Nanobody substitutions against uroporphyrin-III C-methyltransferase

The target, uroporphyrin-III C-methyltransferase: MPNIELKRIYEEPQKTDGFRILVDKLWPRGIKKEDAAIDLWLKEIAPSDALRKWFDHDAQKWADFQKRYANELEEKNDLLDKIKEKAKEQKVTLLFASKETEHNNAVALLNILHHRTQ

The starting binder, a nanobody (VHH): QWQLVESGGGLVQAGGSLRLSCTASGFTISSYDMGWYRQTAGNEREWVAWISLRGLTLYADSVKGRFTISRDNAKNTVYLQMNSLKPEDTAVYYCAASDPSTGTLLNPDYWGQGTPVTVSS

Predicted structure:
């Protein structure tokens, strides 16, 4: 998906980020609203509390986490569609707070978006 | 007192145009995301258009290409230009404001009182 990228919210906002969507359930610690440069907080798309607690940042659970998250998203196609349709018009950057840049909810969401574009 | 007041609603023929205005008092919209929503009798309030505090926009599929949201921070006002109106656009239209840190597209923080729009065939 060439028009959707990932970025930690703590990195400097750039004009080339395009439409900036926060996909975490919780507001990022230490970020003031006026500094966040967020166009949309789509917290309803985030993993459930139960799934997040079960995952507990355990990389050995990563494959299962993605599968369980994909199952949660089967009832949220309208939210996925908002991201996909916006990405047809301009670059979209999915924002996340985690220091773990390889195994987080935003990475999982992007993978799920790629698999469902068919 | 924090208020959002909509205006510009009314009766219009199908194919016509209306421009809704929403003026805030008691706070400055420059720090808020703004949205328009609509509600028909017996139904839940439906999101229509969104403009971030950065000026970037998003539209519901049912209005894309026909409706345009804009903001004028100097006038503390957000607008909804509605073109090519259809009878199914008939609803009470609400302005809403969301603090980026608390409100969301589906759950904005502050609501206006609503302005009725009727589109006759």
């Amino acid at each position: 998906m060439p028009n959707i990228e990932l970025k930690r919210i703590y990195e400097e906002p750039q004009k080339t980020d395009g439409f900036r969507i926060l996909v975490d359930k919780l507001w990022p610690r230490g970020i003031k609203k006026e500094d966040a440069a967020i166009d949309l907080w789509l917290k309803e798309i985030a993993p459930s509390d139960a799934l997040r607690k079960w995952f507990d940042h355990d990389a050995q659970k990563w494959a299962d986490f993605q599968k369980r998250y994909a199952n949660e998203l089967e009832e949220k196609n309208d939210l996925l569609d908002k991201i996909k349709e916006k990405a047809k018009e301009q670059k979209v950057t999915l924002l996340f707070a985690s220091k773990e840049t390889e195994h987080n909810n935003a990475v999982a969401l992007l993978n799920i978006l790629h698999h469902r574009t068919q | 007192q924090w208020q959002l007041v909509e205006s510009g609603g009314g009766l219009v023929q199908a194919g016509g145009s209306l421009r809704l205005s929403c003026t805030a008092s008691g706070f400055t919209i420059s720090s808020y995301d703004m949205g328009w929503y609509r509600q028909t009798a017996g139904n839940e309030r439906e999101w229509v258009a969104w403009i971030s505090l950065r000026g970037l926009t998003l539209y519901a599929d049912s209005v894309k290409g026909r409706f345009t949201i804009s903001r004028d921070n100097a006038k503390n006002t957000v607008y909804l230009q509605m073109n090519s109106l259809k009878p199914e656009d008939t609803a009470v239209y609400y302005c809403a404001a969301s603090d980026p840190s608390t409100g969301t597209l589906l759950n904005p923080d502050y609501w206006g009182q609503g302005t009725p729009v009727t589109v006759s065939s």

Residues are numbered sequentially along each chain, not by an antibody scheme. The site includes a target loop running from Ala37 to Trp41, the strand residues Phe19 and Arg20, and a helix bearing Lys82, Lys86 and Glu89. The binder's CDR2 loop lies against target Asp39 and Lys86, while CDR3 reaches Trp27, Lys33, Lys43 and Glu44, and framework residues meet the helix.

All structures and binding effects here are computed estimates, and none has been tested by experiment. Each mutant is made from, and compared with, the best design so far, called the parent.

1. Binder Leu56, in CDR2, rests against target Phe19 and Asp39. What does L56K do? The mutant is predicted to bind more tightly and becomes the parent. Lysine keeps the same neighbors, and its positive charge may suit the acidic Asp39, although no salt bridge is modeled.

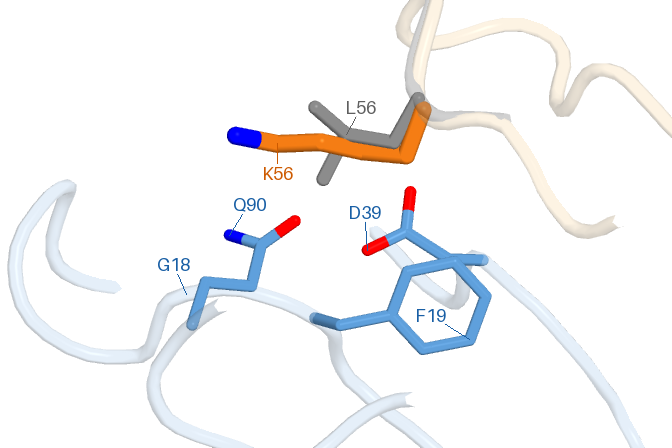
L56K near target Phe19 and Asp39, with the old side chain gray, the new one orange and target residues blue. Here and below, any dashes link polar atoms that lie close in one sampled model; the discussion ignores those that don't recur across predictions.

2. Binder Lys56 now lies against target Phe19 and Asp39, while Thr102 in CDR3 grazes target Trp41. How does K56Y/T102W fare? It is predicted to bind far worse. No reliable binding pose emerges, so its contacts are unknown; either aromatic ring could be hard to accommodate.

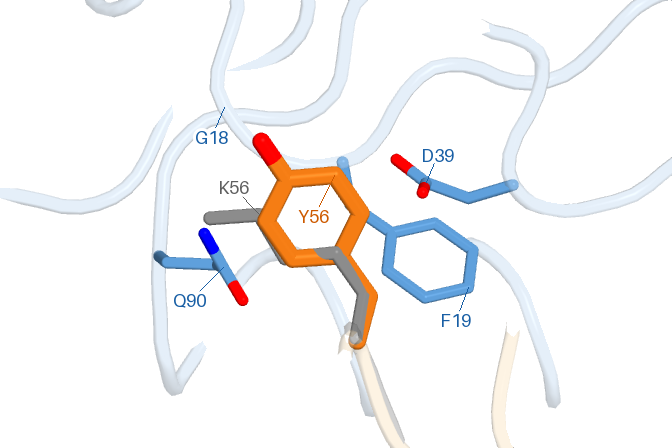
K56Y, overlaid on the parent's pose, near target Phe19 and Asp39.

3. Binder Thr57, in CDR2, hydrogen-bonds through its backbone to target Lys86. Does T57S matter? Predicted binding is about the same, and the parent stays. The bond persists, as one might expect when it does not involve the side chain.

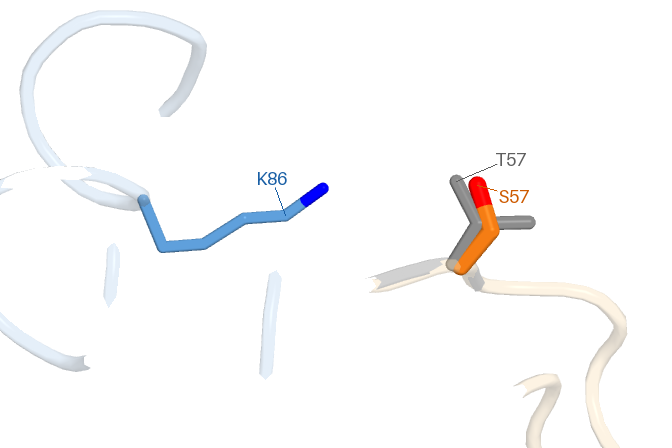
T57S beside target Lys86.

4. Binder Asp33, in CDR1, brushes target Ile38 and Asp39, and binder Lys56 touches Phe19 and Asp39. What follows from D33N/K56N? The pair is expected to help, and both substitutions pass into the new parent. Asn56 keeps its neighbors and adds a hydrogen bond to Asp39, while Asn33 just brushes Asp39. Binder Arg54 loses a hydrogen bond to the backbone of target Ala37. The gain could come from the new bond, from removing a negative charge near Asp39, or from both.

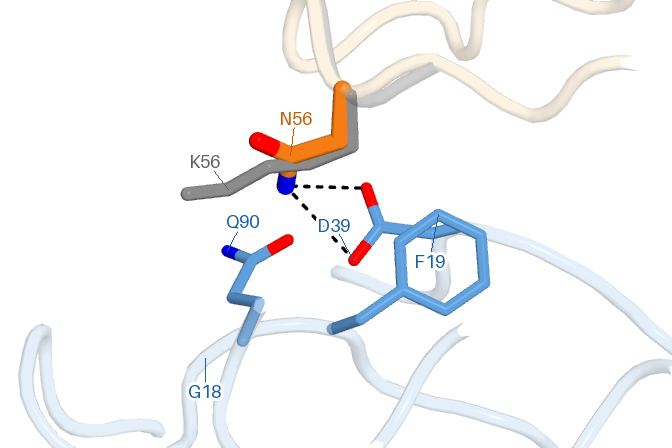
K56N with target Gly18, Phe19, Asp39 and Gln90.

5. In CDR2, binder Trp50 hydrogen-bonds to the backbone of target Asp39 and leans on Leu40, while binder Leu58 lies against target Lys86. What is the effect of W50Y/L58E? Predicted binding is far weaker, and the mutant cannot be placed with confidence. Tyrosine may fail to reproduce the indole's hydrogen bond, or glutamate may be a poor replacement for leucine's nonpolar surface, even beside a lysine.

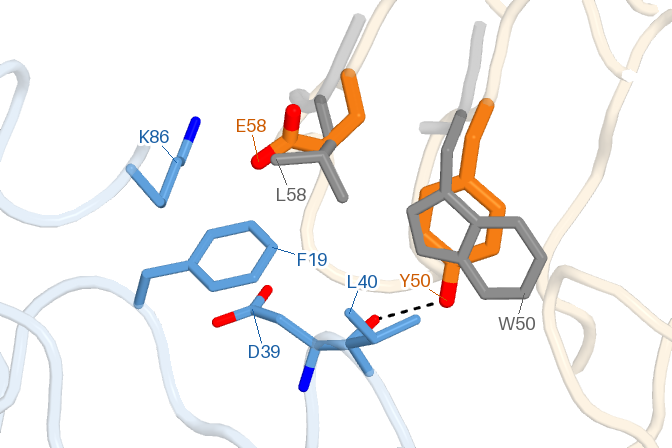
W50Y/L58E among target Phe19, Asp39, Leu40 and Lys86.

6. Binder Ser52, in CDR2, hydrogen-bonds to target Asp39, and Ser101 in CDR3 sits against target Trp27. How does S52T/S101K compare with the parent? It is predicted to bind much more weakly. Both positions keep their contacts, although binder Leu105 parts from target Lys82, so the contacts hardly explain so large a loss. Threonine's extra methyl might crowd the interface, or the new lysine might be repelled by nearby target Lys33.

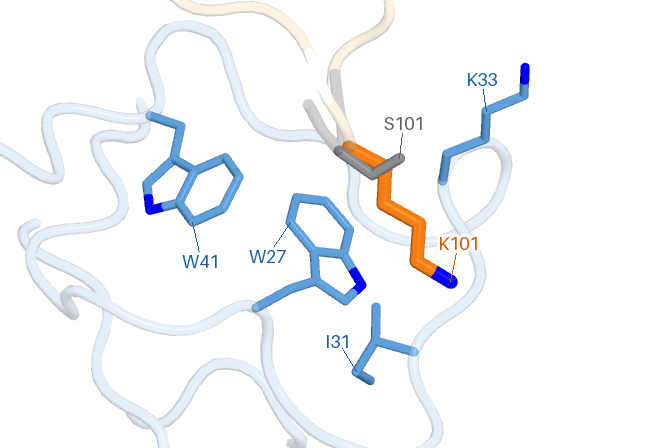
S101K near target Trp27, Lys33 and Trp41.

7. The same binder serines face target Asp39 and Trp27. What happens with S52R/S101F? This pair is expected to hurt badly, and it yields no dependable pose. Arginine with aspartate and phenylalanine with tryptophan are plausible pairings, but one or both positions may lack room for a large side chain.

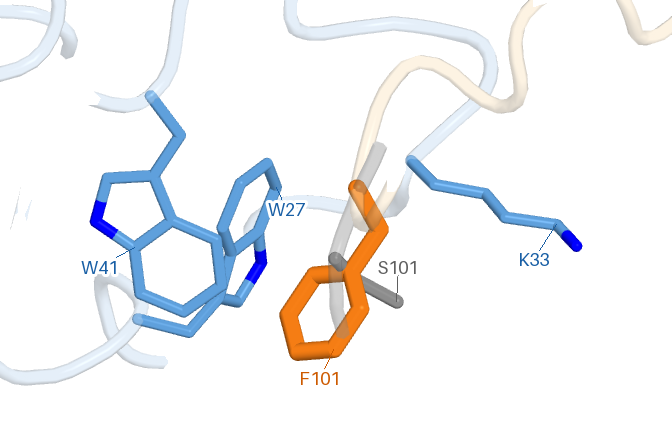
S101F near target Trp27, Lys33 and Trp41.

8. Binder Trp50 engages target Leu40 and the Asp39 backbone, and binder Ser101 touches Trp27. Does W50I/S101Q help or hurt? It is expected to hurt. Ile50 has no lasting contact with the target, while Gln101 reaches Trp27 and Lys33. Elsewhere, binder Asp61 gains a salt bridge to target Lys82, binder Pro100 meets target Ile38, and binder Leu105 shifts from target Lys82 to Leu42. These additions may not repay the loss of the indole, though neither substitution is tested alone.

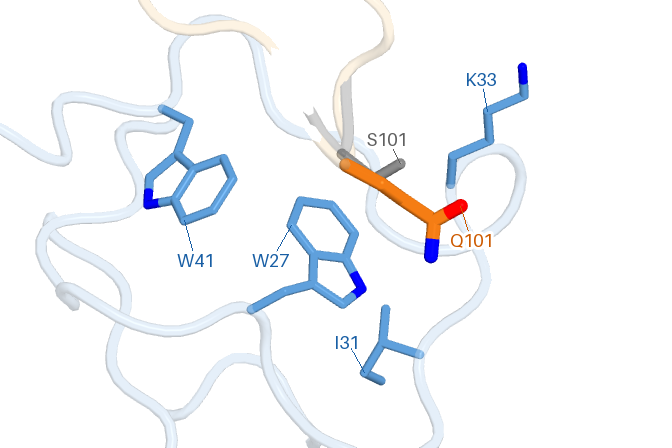
S101Q with target Trp27, Ile31, Lys33 and Trp41.

9. Binder Arg54, in CDR2, forms a salt bridge with target Asp39 and touches Ala37, close to the like charge of target Arg20. Binder Asn56 touches Phe19 and hydrogen-bonds to Asp39. What does R54W/N56R do? The mutant is predicted to bind far worse. Its pose is uncertain, but an arginine at 56 apparently cannot make up for replacing these partners of Asp39.

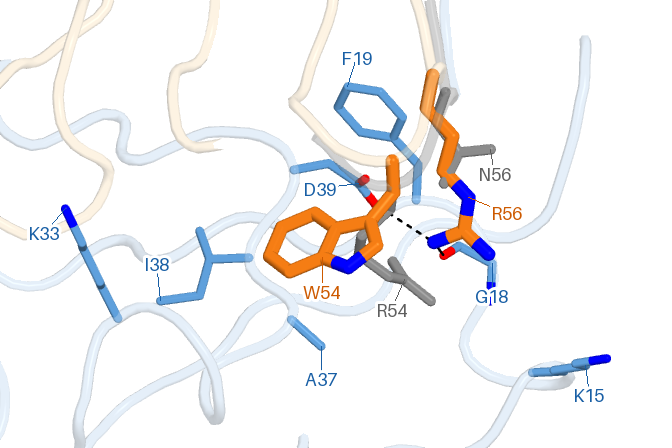
R54W/N56R near target Phe19, Ala37, Ile38 and Asp39.

10. Binder Arg54 pairs with target Asp39 but also sits near the positive target Arg20. What comes of reversing its charge with R54E? Much weaker binding is predicted. Glu54 only skims Asp39, and both the salt bridge and the Ala37 contact are gone. This single substitution suggests that complementing Asp39 matters more than relieving repulsion from Arg20.

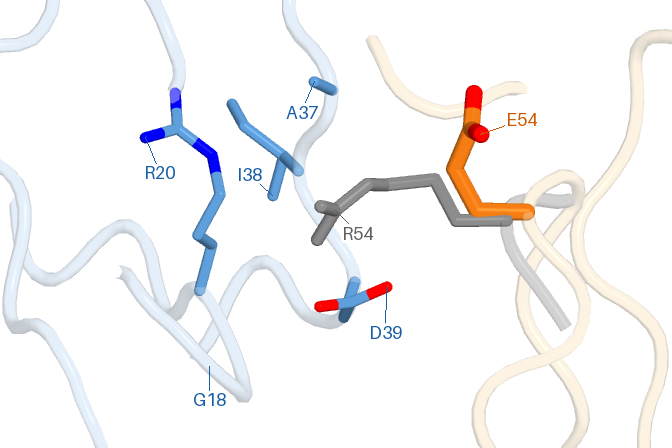
R54E near target Arg20, Ala37 and Asp39.

11. Binder Arg54 bridges to target Asp39, and binder Leu58 rests on target Lys86. How does R54N/L58R fare? It is predicted to bind far more weakly, with no trustworthy pose. Neutral asparagine cannot form the salt bridge, and Arg58 would bring a positive charge toward Lys86; either could contribute.

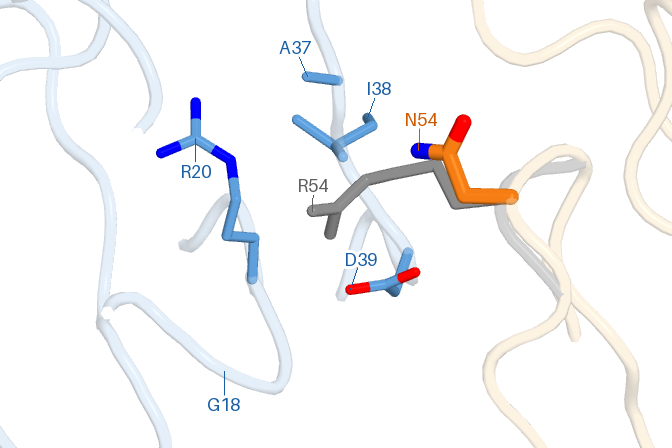
R54N, overlaid on the parent's pose, near target Arg20, Ala37 and Asp39.

12. Binder Asn56 touches target Phe19 and hydrogen-bonds to Asp39. What is the effect of N56I? The substitution is expected to hurt greatly. Isoleucine still contacts both residues but cannot make the hydrogen bond, which suggests that a polar partner for Asp39 is worth more here than nonpolar surface against Phe19.

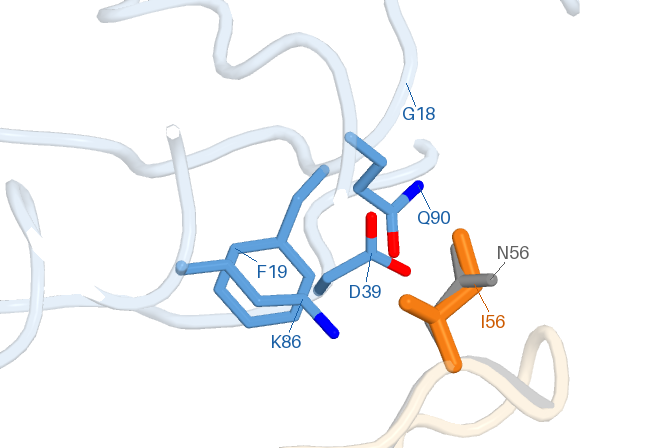
N56I near target Phe19, Asp39, Lys86 and Gln90.

13. Binder Leu105, in CDR3, nestles against target Leu40 and Lys82. Does L105Y make a difference? Predicted binding is essentially unchanged, so the parent keeps its leucine. Tyrosine holds on to Leu40 and exchanges Lys82 for target Leu42, apparently an even trade.

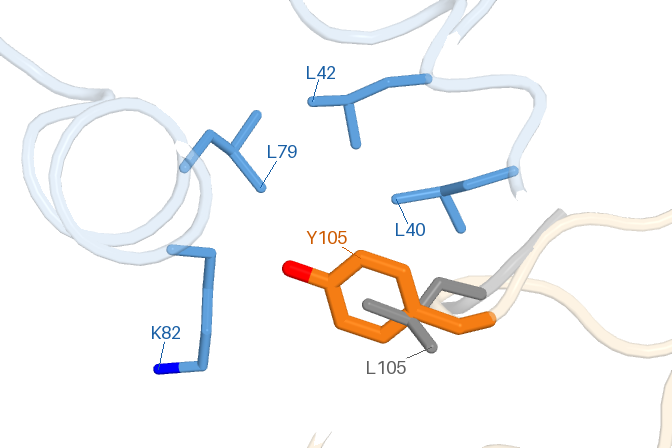
L105Y with target Leu40, Leu42, Leu79 and Lys82.

14. Binder Asn56 bonds to target Asp39 beside the ring of Phe19. What happens with N56F? The mutant is predicted to bind far worse. Phenylalanine spreads over target Gly18, Phe19, Asp39 and Gln90, yet offers no hydrogen bond. As with isoleucine, the likely cost is covering a carboxylate without giving it a partner.

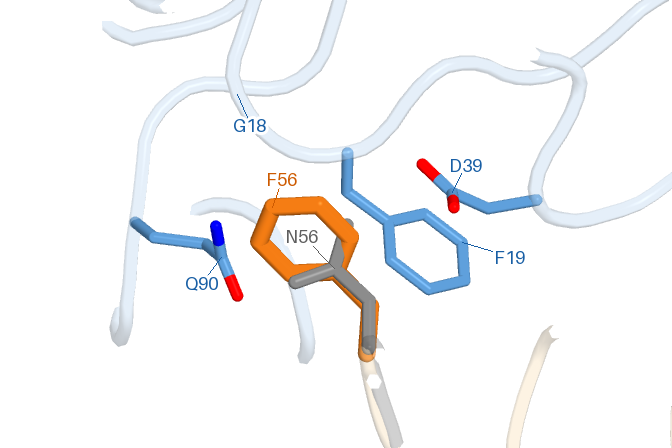
N56F with target Gly18, Phe19, Asp39 and Gln90.

15. Binder Asn56 meets target Phe19 and Asp39, and binder Leu105 meets Leu40 and Lys82. How does N56R/L105G compare with the parent? Far weaker binding is predicted, and the complex cannot be modeled reliably. Glycine removes the side chain that covered Leu40, and arginine may fit poorly at 56, but the effects cannot be separated.

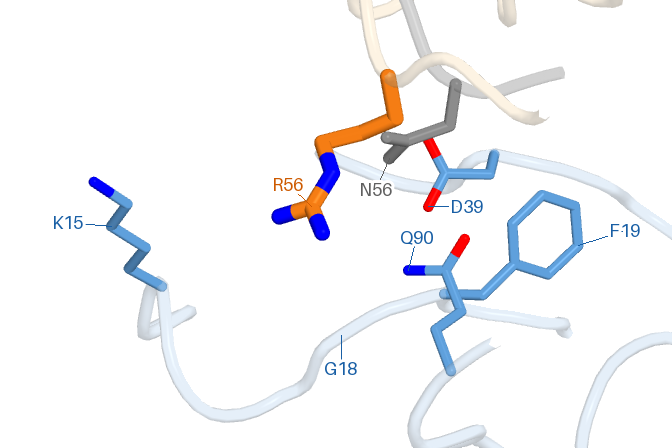
N56R near target Lys15, Phe19, Asp39 and Gln90.

16. Binder Asn33 grazes target Asp39, while Thr104 in CDR3 touches target Lys43 and hydrogen-bonds to Glu44. What follows from N33Q/T104S? It is predicted to bind worse. Gln33 lightly brushes target Ile38, Asp39 and Leu40. Ser104 keeps the Glu44 bond but loses Lys43, which gains a backbone hydrogen bond from binder Thr102. The missing methyl at 104 or the longer side chain at 33 may be responsible.

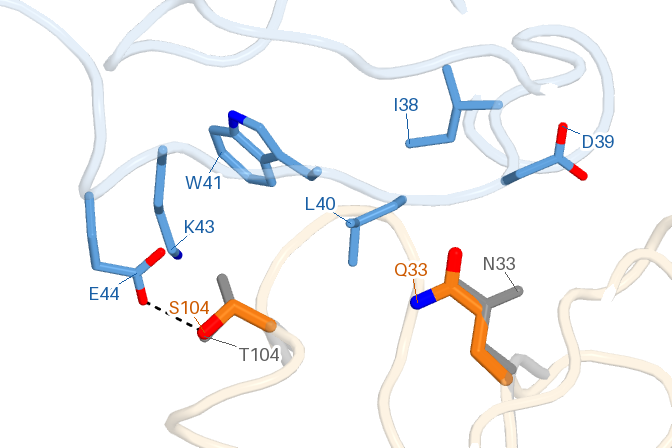
N33Q/T104S near target Ile38, Asp39, Leu40, Lys43 and Glu44.

17. Binder Thr57 holds target Lys86 through a backbone hydrogen bond. Does T57I matter? The mutant is predicted to bind more weakly. The bond survives, so the contacts do not explain the result. Since serine is tolerated, a small or hydroxyl-bearing residue may better support the shape of CDR2.

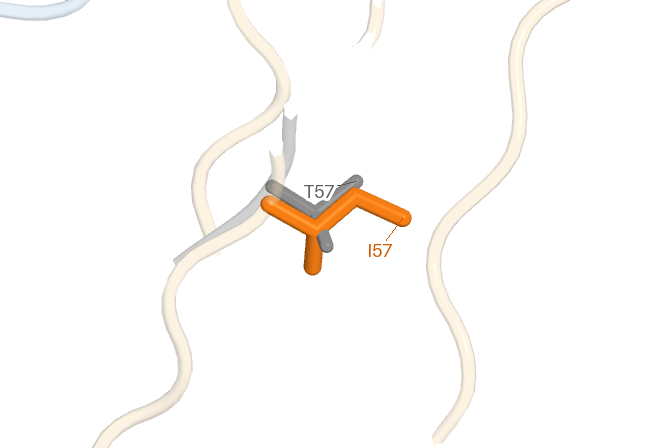
T57I in the binder, with no target residue close enough to be drawn.

The best design is mutant 4, which differs from the start by D33N/L56N: QWQLVESGGGLVQAGGSLRLSCTASGFTISSYNMGWYRQTAGNEREWVAWISLRGNTLYADSVKGRFTISRDNAKNTVYLQMNSLKPEDTAVYYCAASDPSTGTLLNPDYWGQGTPVTVSS

It is predicted to bind far better than the starting nanobody, and its interface is modeled with moderate confidence.

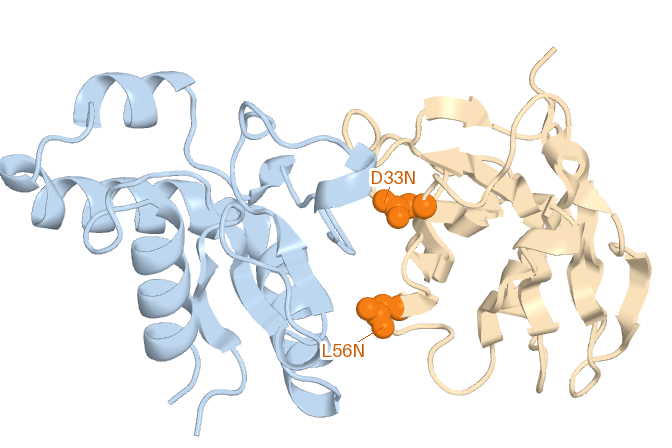
The whole final complex, with the target pale blue, the binder pale orange and the side chains changed by D33N/L56N as orange spheres.

The predictions favor a binder that surrounds target Asp39 with polar partners from CDR2. The clearest evidence is for a salt-bridging arginine at 54 and a hydrogen-bonding asparagine at 56. Tryptophan at 50, a small serine at 52, leucine at 58 and a neutral asparagine at 33 also appear favorable, though these positions change only in paired substitutions. Position 57 accepts threonine or serine.

In CDR3, the favored binder sets Ser101 against target Trp27, Thr104 against Lys43 and Glu44, and a leucine or tyrosine at 105 against Leu40. Binder Trp47, Lys64 and Asp99 meet target Lys82, Glu89 and Lys33, respectively, but are never varied.

The predictions argue against a negative charge at 54, hydrophobic side chains at 56 and isoleucine at 57. Less certainly, they discourage arginine at 56 and added bulk at 52, 101 and 102. Around Asp39, matching charge and hydrogen bonding appears to count for more than touching additional residues.